# A nanobody interface with a PEP-CTERM protein

The target is a PEP-CTERM protein-sorting domain-containing protein from Burkholderiales. The site spans two helical stretches, distant in sequence, together with nearby loops that bear aromatic and charged side chains.

Target sequence: MKLTFKQIAAATLFVAAGAAQAASVTINVGGSWNGLTATGSATLSFSADLLGALDTGKIALANYGAAVSNITKDTDGYYVSASAAAPGTAITFDDTTLNVLGVATTGGMTLTAPVVKSVSSGGSLTVTDLSANLTNNTIYATIIGGNGVGTITNFALWNFATLTGGTTIAGPGTYNNSITGLSLTTDGFNKFSQALGLLSLGKAAMQGITDYGTISSTIVATAVPEPSTYALMGLGLIGVAVAKRRRAA

Starting nanobody: QVQLVESGGGMVQPGGSLRLSCAASGFTFSDSNMSWVRRAPGKGPEWVSVITGSGGDTSYADSVEGRFTISRDNAKNTLYLQMNSLKPEDTALYYCARGFGIRPYLPSSYWGQGTQVTVSS

Predicted complex (target, then binder):
């Protein structure tokens, strides 16, 4: 009973977390629900403050997996901008209100820190497969880190301050969203620091960052053919519908 | 209002030394990491050095490592840069900056007005 109760509580928490909204539905990209199919992508753009800290540590950015990164530097080799566009994998929404509750993507970026006196003893961190939870303002990720961090899935990496744009999918259309004011969770700061081998000066640079950037997403919802396909299988149902329309005319 | 005022620049021969000072006011100096940034003629800004708020940790650009020493006196709200073995390549306008001032797009209140260092034979 004691072990069974803990297993039931763990399973209930897992099911509640996976179906946190009892009225929620998760659709993989390419799937359909309620006559709609959806595709999407999201772009993570690093803030200027984060890029400044990366420049201080000489931290290299590289694309990871299915993401497409766009990294620009000035003539002195300092970052001007950095972003990663990642294809969507799943959308979670409330099946009553049609509000988007979460979005998942695949791919990301790898950060590589060289040895820099007082800043870093060297290391690496990959942040990939982001999953936004819009009900608790948290961005989850798979992280893959050096210096003993290893691989951690469903890691609560960032919180965000603001969500704007179309979050209700009421029909076919294009829905653009913006998540702004990304900040590291406490455990996120600890894992970033450990993975990148940050020393006291490197940690101080990261602690000074209150905004890590933005996530912009696009969801394209399109209509799926109606069950008139079933009527074609029955052969007579299409004929009846056409005959009714002609008689009404 | 934040103010940073640099001083101690001048002309010096190669191999010479200078000591720059930066007087800070309008914020809690001991809570802020401080940087030196320089801008040579025809170049963008170059980070030179940074020091933590406590003064416990420092870091330097490779081009100045071993020749320059950043320090601070939190009782006097003053940041210093001791520059030894100066080279013509060190000729620049030197700025005191609040925080990690490697990115010049920060508000002007994060930077001082600069002090000119000229190293010529």
């Amino acid at each position: 009973m004691k072990l069974t109760f803990k297993q039931i509580a763990a399973a209930t928490l897992f099911v509640a977390a996976g179906a946190a909204q009892a009225a929620s539905v998760t659709i993989n990209v390419g799937g359909s629900w309620n006559g709609l199919t959806a595709t999407g992508s999201a772009t993570l753009s690093f803030s200027a403050d984060l890029l400044g800290a990366l420049d201080t540590g000489k931290i290299a950015l590289a694309n990871y997996g299915a993401a497409v990164s766009n990294i620009t530097k000035d003539t002195d080799g300092y970052y001007v901008s950095a972003s990663a566009a990642a294809p969507g994998t799943a959308i979670t929404f409330d099946d009553t209100t049609l509000n988007v509750l979460g979005v998942a993507t695949t791919g990301g970026m790898t950060l590589t820190a060289p040895v820099v006196k007082s800043v870093s003893s060297g290391g690496s961190l990959t942040v990939t497969d982001l999953s936004a939870n819009l009900t608790n303002n948290t961005i989850y990720a798979t992280i893959i880190g050096g210096n003993g961090v290893g691989t951690i899935t469903n890691f609560a990496l960032w919180n965000f301050a603001t969500l704007t744009g179309g979050t209700t999918i009421a029909g076919p259309g294009t829905y653009n969203n913006s998540i702004t004011g990304l900040s590291l969770t406490t455990d996120g700061f600890n894992k970033f620091s450990q993975a990148l081998g940050l020393l006291s000066l490197g940690k101080a640079a990261m602690q000074g960052i209150t905004d890590y950037g933005t996530i912009s997403s696009t969801i394209v919802a399109t209509a799926v053919p109606e069950p008139s396909t079933y009527a074609l299988m029955g052969l007579g149902l299409i004929g009846v519908a056409v005959a009714k329309r002609r008689r009404a005319a | 209002q934040v103010q940073l005022v640099e001083s101690g620049g001048g002309m010096v021969q190669p191999g010479g030394s200078l000591r720059l000072s930066c007087a800070a006011s309008g914020f809690t100096f001991s809570d802020s990491n401080m940087s030196w940034v320089r801008r040579a003629p025809g170049k963008g800004p170059e980070w030179v050095s940074v020091i933590t708020g406590s003064g416990g940790d420092t870091s330097y650009a490779d081009s100045v490592e071993g020749r320059f020493t950043i320090s601070r006196d939190n009782a006097k709200n003053t940041l210093y840069l001791q520059m030894n073995s100066l080279k013509p390549e060190d000729t620049a306008l030197y700025y005191c900056a609040r925080g990690f001032g490697i990115r010049p797009y920060l508000p002007s209140s994060y930077w001082g007005q600069g002090t000119q260092v000229t190293v010529s034979s």

Every structure and outcome described here is computed, and none is measured at the bench. Numbering is sequential along each chain and follows no antibody scheme.

In the starting design, the binder's CDR3 reaches both helices: Phe100 rests on target Thr56, Leu201 and Ala205, while Arg103 forms a salt bridge with target Asp55. CDR2 meets target Ser200 and Leu201, and framework Glu65 pairs with target Lys117.

## The CDR2 edge and the helical face

The first candidate swaps binder serine 59 to phenylalanine in CDR2, and predicted binding is essentially unchanged. Serine hydrogen-bonds to the backbone of target Lys117, whereas the ring lies against Ser118 and Leu201. Binder Asp57 also loses its hydrogen bond to target Ser200, so the added packing may merely offset lost polar contacts. The starting design stays.

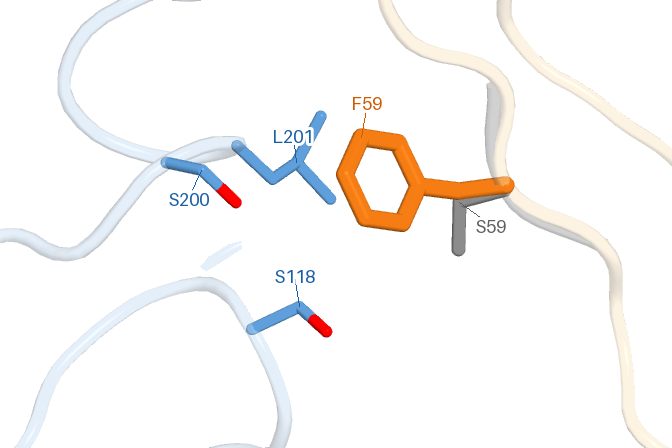
Serine 59 to phenylalanine, with the old binder laid onto the new pose, shows the old side chain in gray, the new in orange and target Ser118, Ser200 and Leu201 in blue. The close-ups each come from a single predicted structure, whose polar contacts are dashed; some don't hold up in repeat predictions, and the text doesn't count them.

Changing serine 59 to arginine together with phenylalanine 100 to histidine is predicted to diminish binding. No reliable bound arrangement emerges, and the pair is dropped. The more polar histidine may suit target Leu201 and Ala205 poorly, although the arginine could equally be responsible.

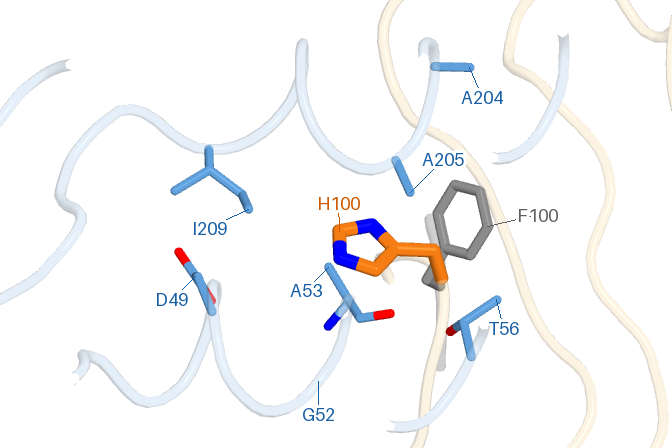
Phenylalanine 100 to histidine is shown near target Thr56, Ala204 and Ala205.

## CDR3 and its CDR1 neighbour

Three CDR3 swaps, glycine 99 to phenylalanine, isoleucine 102 to tyrosine and arginine 103 to serine, are together predicted to boost binding. Where glycine has no lasting contact, Phe99 covers target Asp49, Gly52 and Ala53; the small glycine and alanine plausibly leave room for a ring. Tyr102 and Ser103 only graze the target, and the Asp55 salt bridge disappears, but binder Tyr105 gains packing against target Tyr79, and binder Tyr110 against Asp49. All three swaps carry forward, with their individual contributions unresolved.

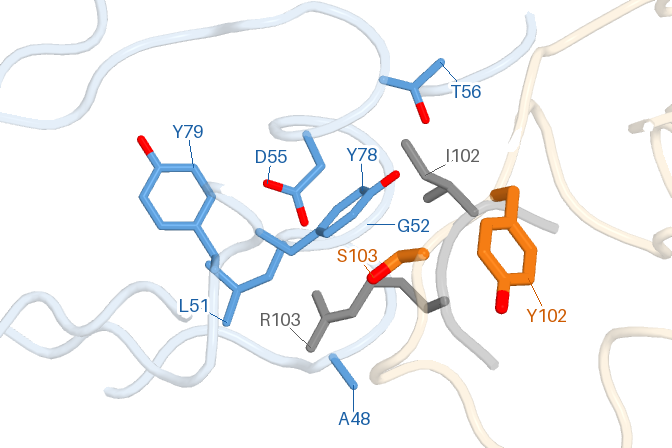
Arginine 103 to serine and isoleucine 102 to tyrosine appear beside target Gly52, Asp55, Thr56 and Tyr78.

The next candidate changes phenylalanine 99 to asparagine, serine 103 to arginine and tyrosine 105 to aspartate, which is predicted to diminish binding sharply. It cannot be placed reliably and is set aside. In the best design so far, Tyr105 hydrogen-bonds to target Asp74 and lies against Tyr79 and Val80. Losing both rings, and bringing a negative charge near Asp74, are likely costs.

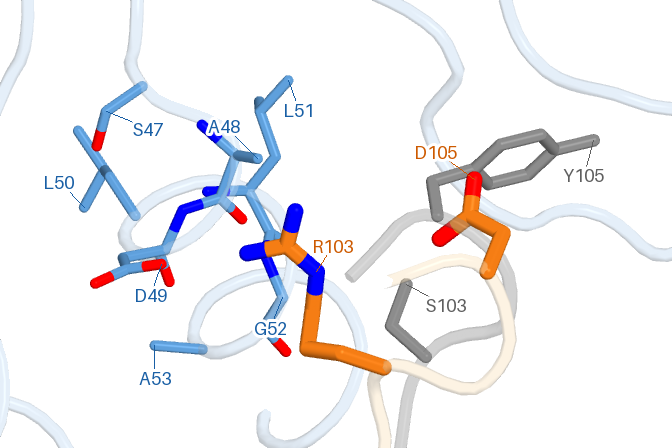
Tyrosine 105 to aspartate and serine 103 to arginine are laid onto the earlier pose beside target Ala48, Asp49 and Gly52.

Swapping asparagine 33 to arginine in CDR1 and phenylalanine 100 to tyrosine is expected to diminish binding greatly. Asn33 hydrogen-bonds to the backbone of target Ala204, a close approach that a long arginine might not reproduce, while tyrosine adds a hydroxyl near nonpolar surface. With the placement uncertain, neither explanation is established, and neither swap is kept.

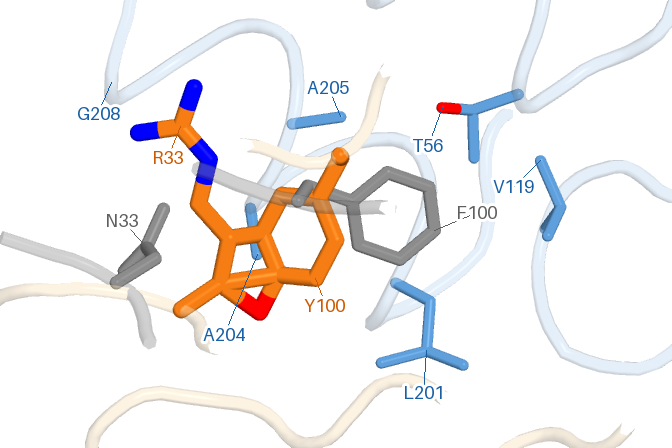
Phenylalanine 100 to tyrosine and asparagine 33 to arginine are drawn with target Thr56, Leu201, Ala204 and Ala205.

On its own, serine 103 to lysine is predicted to diminish binding. Serine brushes target Gly52 and Asp55, and although lysine could in principle pair with the aspartate, no dependable complex results. Arginine makes that pairing in the starting design, so charge alone is an unlikely cause; the altered loop may accommodate a long side chain less readily. Serine remains.

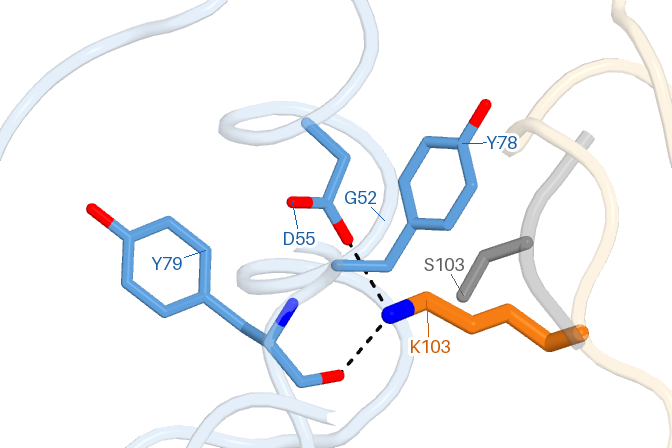
Serine 103 to lysine is shown with target Gly52, Asp55, Tyr78 and Tyr79.

Asparagine 33 to aspartate, tyrosine 102 to threonine and tyrosine 110 to alanine jointly diminish predicted binding by a wide margin. The candidate has no well-defined position and is discarded. Aspartate lacks the amide hydrogens that Asn33 probably offers the backbone of target Ala204, and alanine cannot preserve the hydrogen bond from Tyr110 to target Asp49. Threonine's share is unknown.

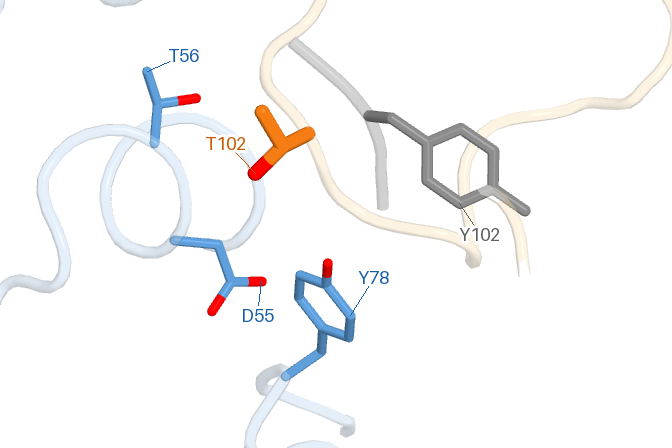
Tyrosine 102 to threonine appears near target Asp55, Thr56 and Tyr78.

## The Leu201 helix and adjacent surface

Combining serine 59 to tryptophan with phenylalanine 100 to aspartate is predicted to boost binding. Ser59 by now only skims the target, whereas Trp59 spreads over Ser200, Leu201 and Ala204 and hydrogen-bonds to Ser200. Asp100 gives up packing on target Thr56 and Leu201 but gains a hydrogen bond to the Ala205 backbone. Tryptophan offers a hydrogen-bond donor that the earlier phenylalanine lacks, which may help, though its effect is not isolated. Both swaps enter the best design so far.

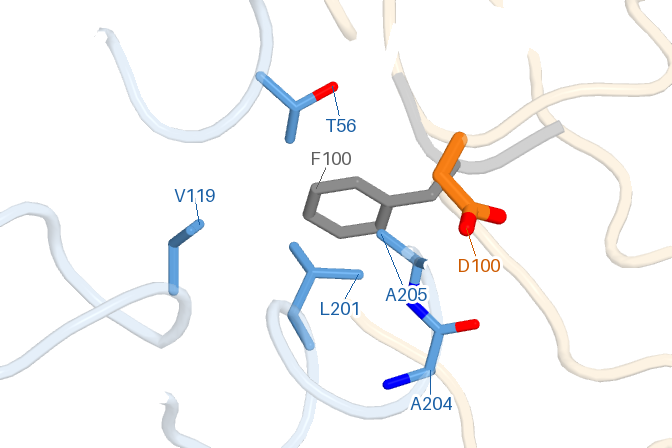
Phenylalanine 100 to aspartate is drawn among target Thr56, Leu201, Ala204 and Ala205.

Changing tyrosine 102 to arginine is predicted to diminish binding severely. The tyrosine leans on target Tyr78, and with arginine the binder finds no convincing placement. A flexible, charged side chain seems a poor substitute for that packing, despite the nearby target Asp55. Tyrosine is retained.

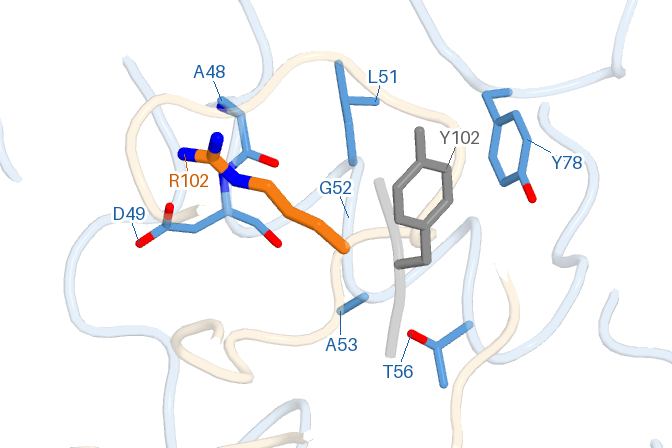
Tyrosine 102 to arginine is laid onto the earlier pose near target Gly52, Thr56 and Tyr78.

In CDR2, valine 50 to tryptophan strongly diminishes modelled binding. Valine sits against target Leu201, while the tryptophan candidate yields no trustworthy complex. Both side chains are hydrophobic, so excess bulk is the likelier problem, and valine stays.

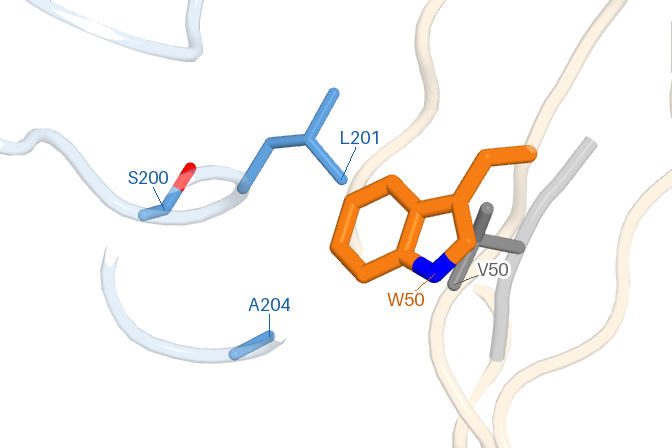
Valine 50 to tryptophan is shown beside target Ser200, Leu201 and Ala204.

A candidate with tryptophan 59 to serine, aspartate 100 to isoleucine and glycine 101 to phenylalanine is predicted to diminish binding greatly. The binder shifts: Ile100 meets target Leu201, Ala204 and Ala205, and Phe101 covers Gly52, Ala53, Thr56 and Ala205, but Ser59 holds no stable contact. The added hydrophobic packing apparently fails to compensate for the shift and the missing tryptophan. None of these swaps is adopted.

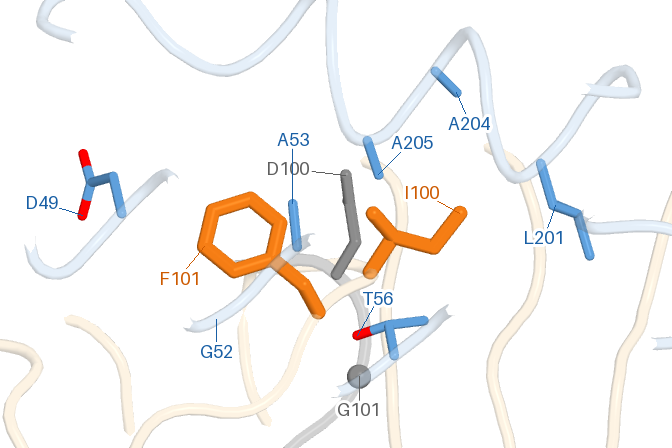
Aspartate 100 to isoleucine and glycine 101 to phenylalanine appear with target Gly52, Ala53, Thr56, Leu201 and Ala205.

## CDR3 along the Gly52 helix

Aspartate 100 to threonine, paired with tyrosine 102 to valine, is predicted to boost binding. Position 100 leaves target Ala205 for Gly208, and position 102 leaves Tyr78 for Asp55. Their backbones now hydrogen-bond to those of target Ala53 and Gly52, respectively, while binder Phe99 moves from Gly52 onto Leu201 and Ala205. The gain may reflect a reseating of the whole loop, and both swaps are kept.

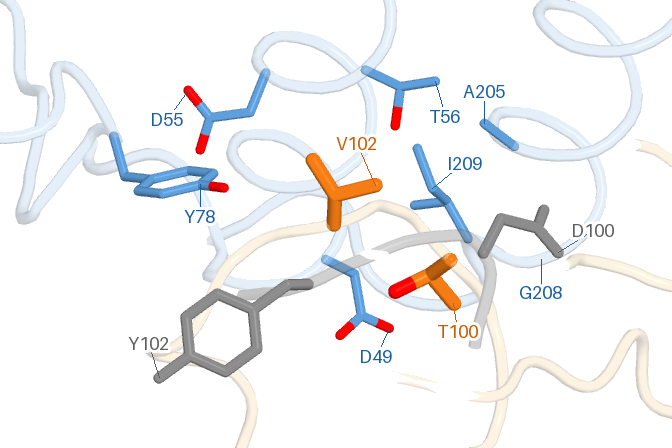
Aspartate 100 to threonine and tyrosine 102 to valine are shown near target Asp55, Tyr78, Ala205 and Gly208, with the old binder laid onto the new pose.

Swapping phenylalanine 99 to histidine and leucine 106 to phenylalanine is expected to diminish binding steeply. The bound geometry becomes uncertain, and the pair is rejected. Histidine may match the nonpolar target Leu201, Ala204 and Ala205 less well, and a rigid ring may crowd target Ala48, where Leu106 rests.

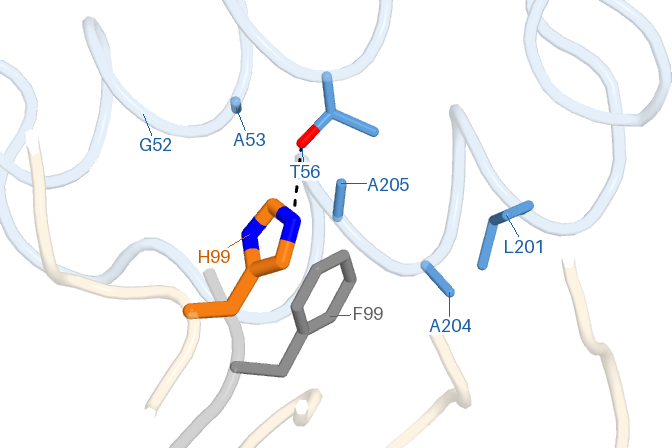
Phenylalanine 99 to histidine is drawn with target Ala53, Leu201, Ala204 and Ala205.

With glycine 101 to glutamate and valine 102 to leucine, predicted binding is greatly diminished. Glycine lightly touches target Gly52, Ala53 and Thr56, but glutamate finds no steady partner. Leu102 reaches Thr56 without valine's backbone bond to Gly52, and binder Asn33 and Thr100 lose their hydrogen bonds to the target backbone. Either larger side chain could be unseating the loop, and neither is kept.

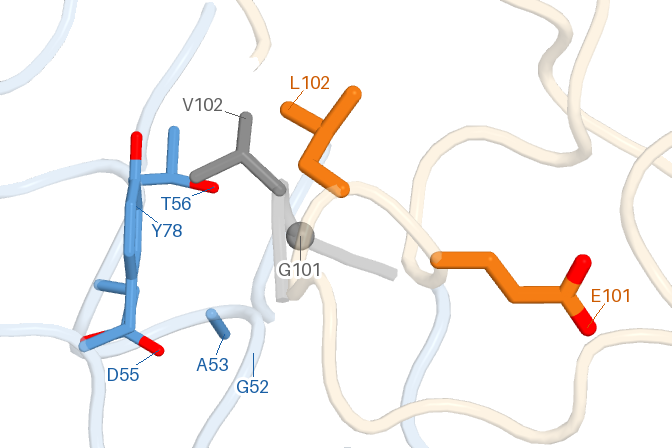
Valine 102 to leucine and glycine 101 to glutamate appear beside target Gly52, Ala53, Asp55 and Thr56.

Returning valine 102 to tyrosine is predicted to boost binding. Tyrosine preserves the contacts with target Gly52 and Asp55 and adds packing and a backbone hydrogen bond to Thr56, while framework Trp47 gains target Tyr78. These gains seem to outweigh the lost bond from Thr100 to target Ala53 and the lost packing of Tyr110 on target Asp49. The swap is kept, suggesting that the earlier paired gain did not require valine.

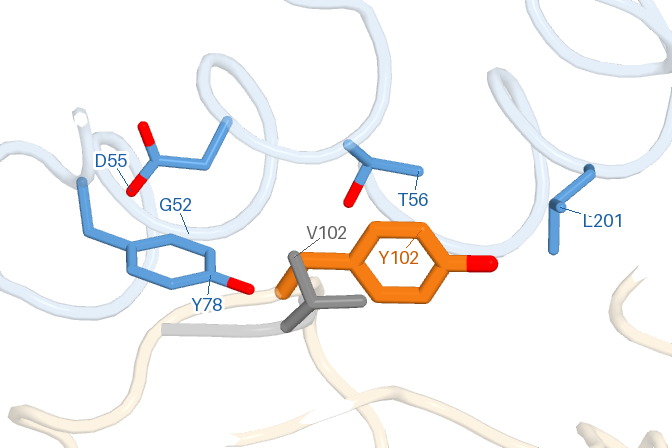
Valine 102 to tyrosine is shown with target Gly52, Asp55, Thr56 and Tyr78.

## The interface as a whole

This last candidate is the best overall and is predicted to bind far better than the start. It differs by Trp59, Phe99, Thr100, Tyr102 and Ser103.

Final nanobody: QVQLVESGGGMVQPGGSLRLSCAASGFTFSDSNMSWVRRAPGKGPEWVSVITGSGGDTWYADSVEGRFTISRDNAKNTLYLQMNSLKPEDTALYYCARFTGYSPYLPSSYWGQGTQVTVSS

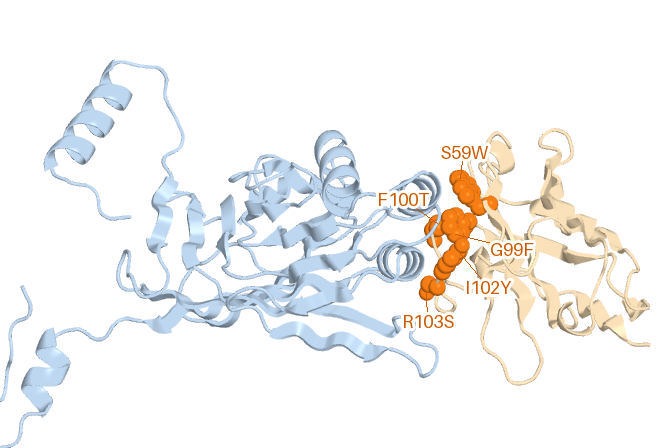
The final complex shows the target in pale blue, the binder in pale orange and the side chains that differ from the start as orange spheres.

Around target Leu201, the predictions favor a compact hydrophobic residue at binder position 50 and aromatic rings at 59 and 99, although both rings are gained alongside other swaps. Binder Asn33 and Trp59 add hydrogen bonds to this helix. Along the Gly52 helix, they favor small residues at binder positions 100, 101 and 103, with tyrosine at 102. Binder Tyr105 engages target Asp74, Tyr79 and Val80, and binder Leu106 and Tyr110 meet target Asp49. In the framework, Pro45 and Trp47 contact target Tyr78, while the acidic Asp62 and Glu65 pair with target Lys117.

The predictions argue most directly against tryptophan at binder position 50, arginine at 102 and lysine at 103. With less certainty, because the swaps come in groups, they also disfavor replacing Asn33, making position 99 polar, enlarging Gly101 or Leu106, and removing the rings at 59, 105 and 110.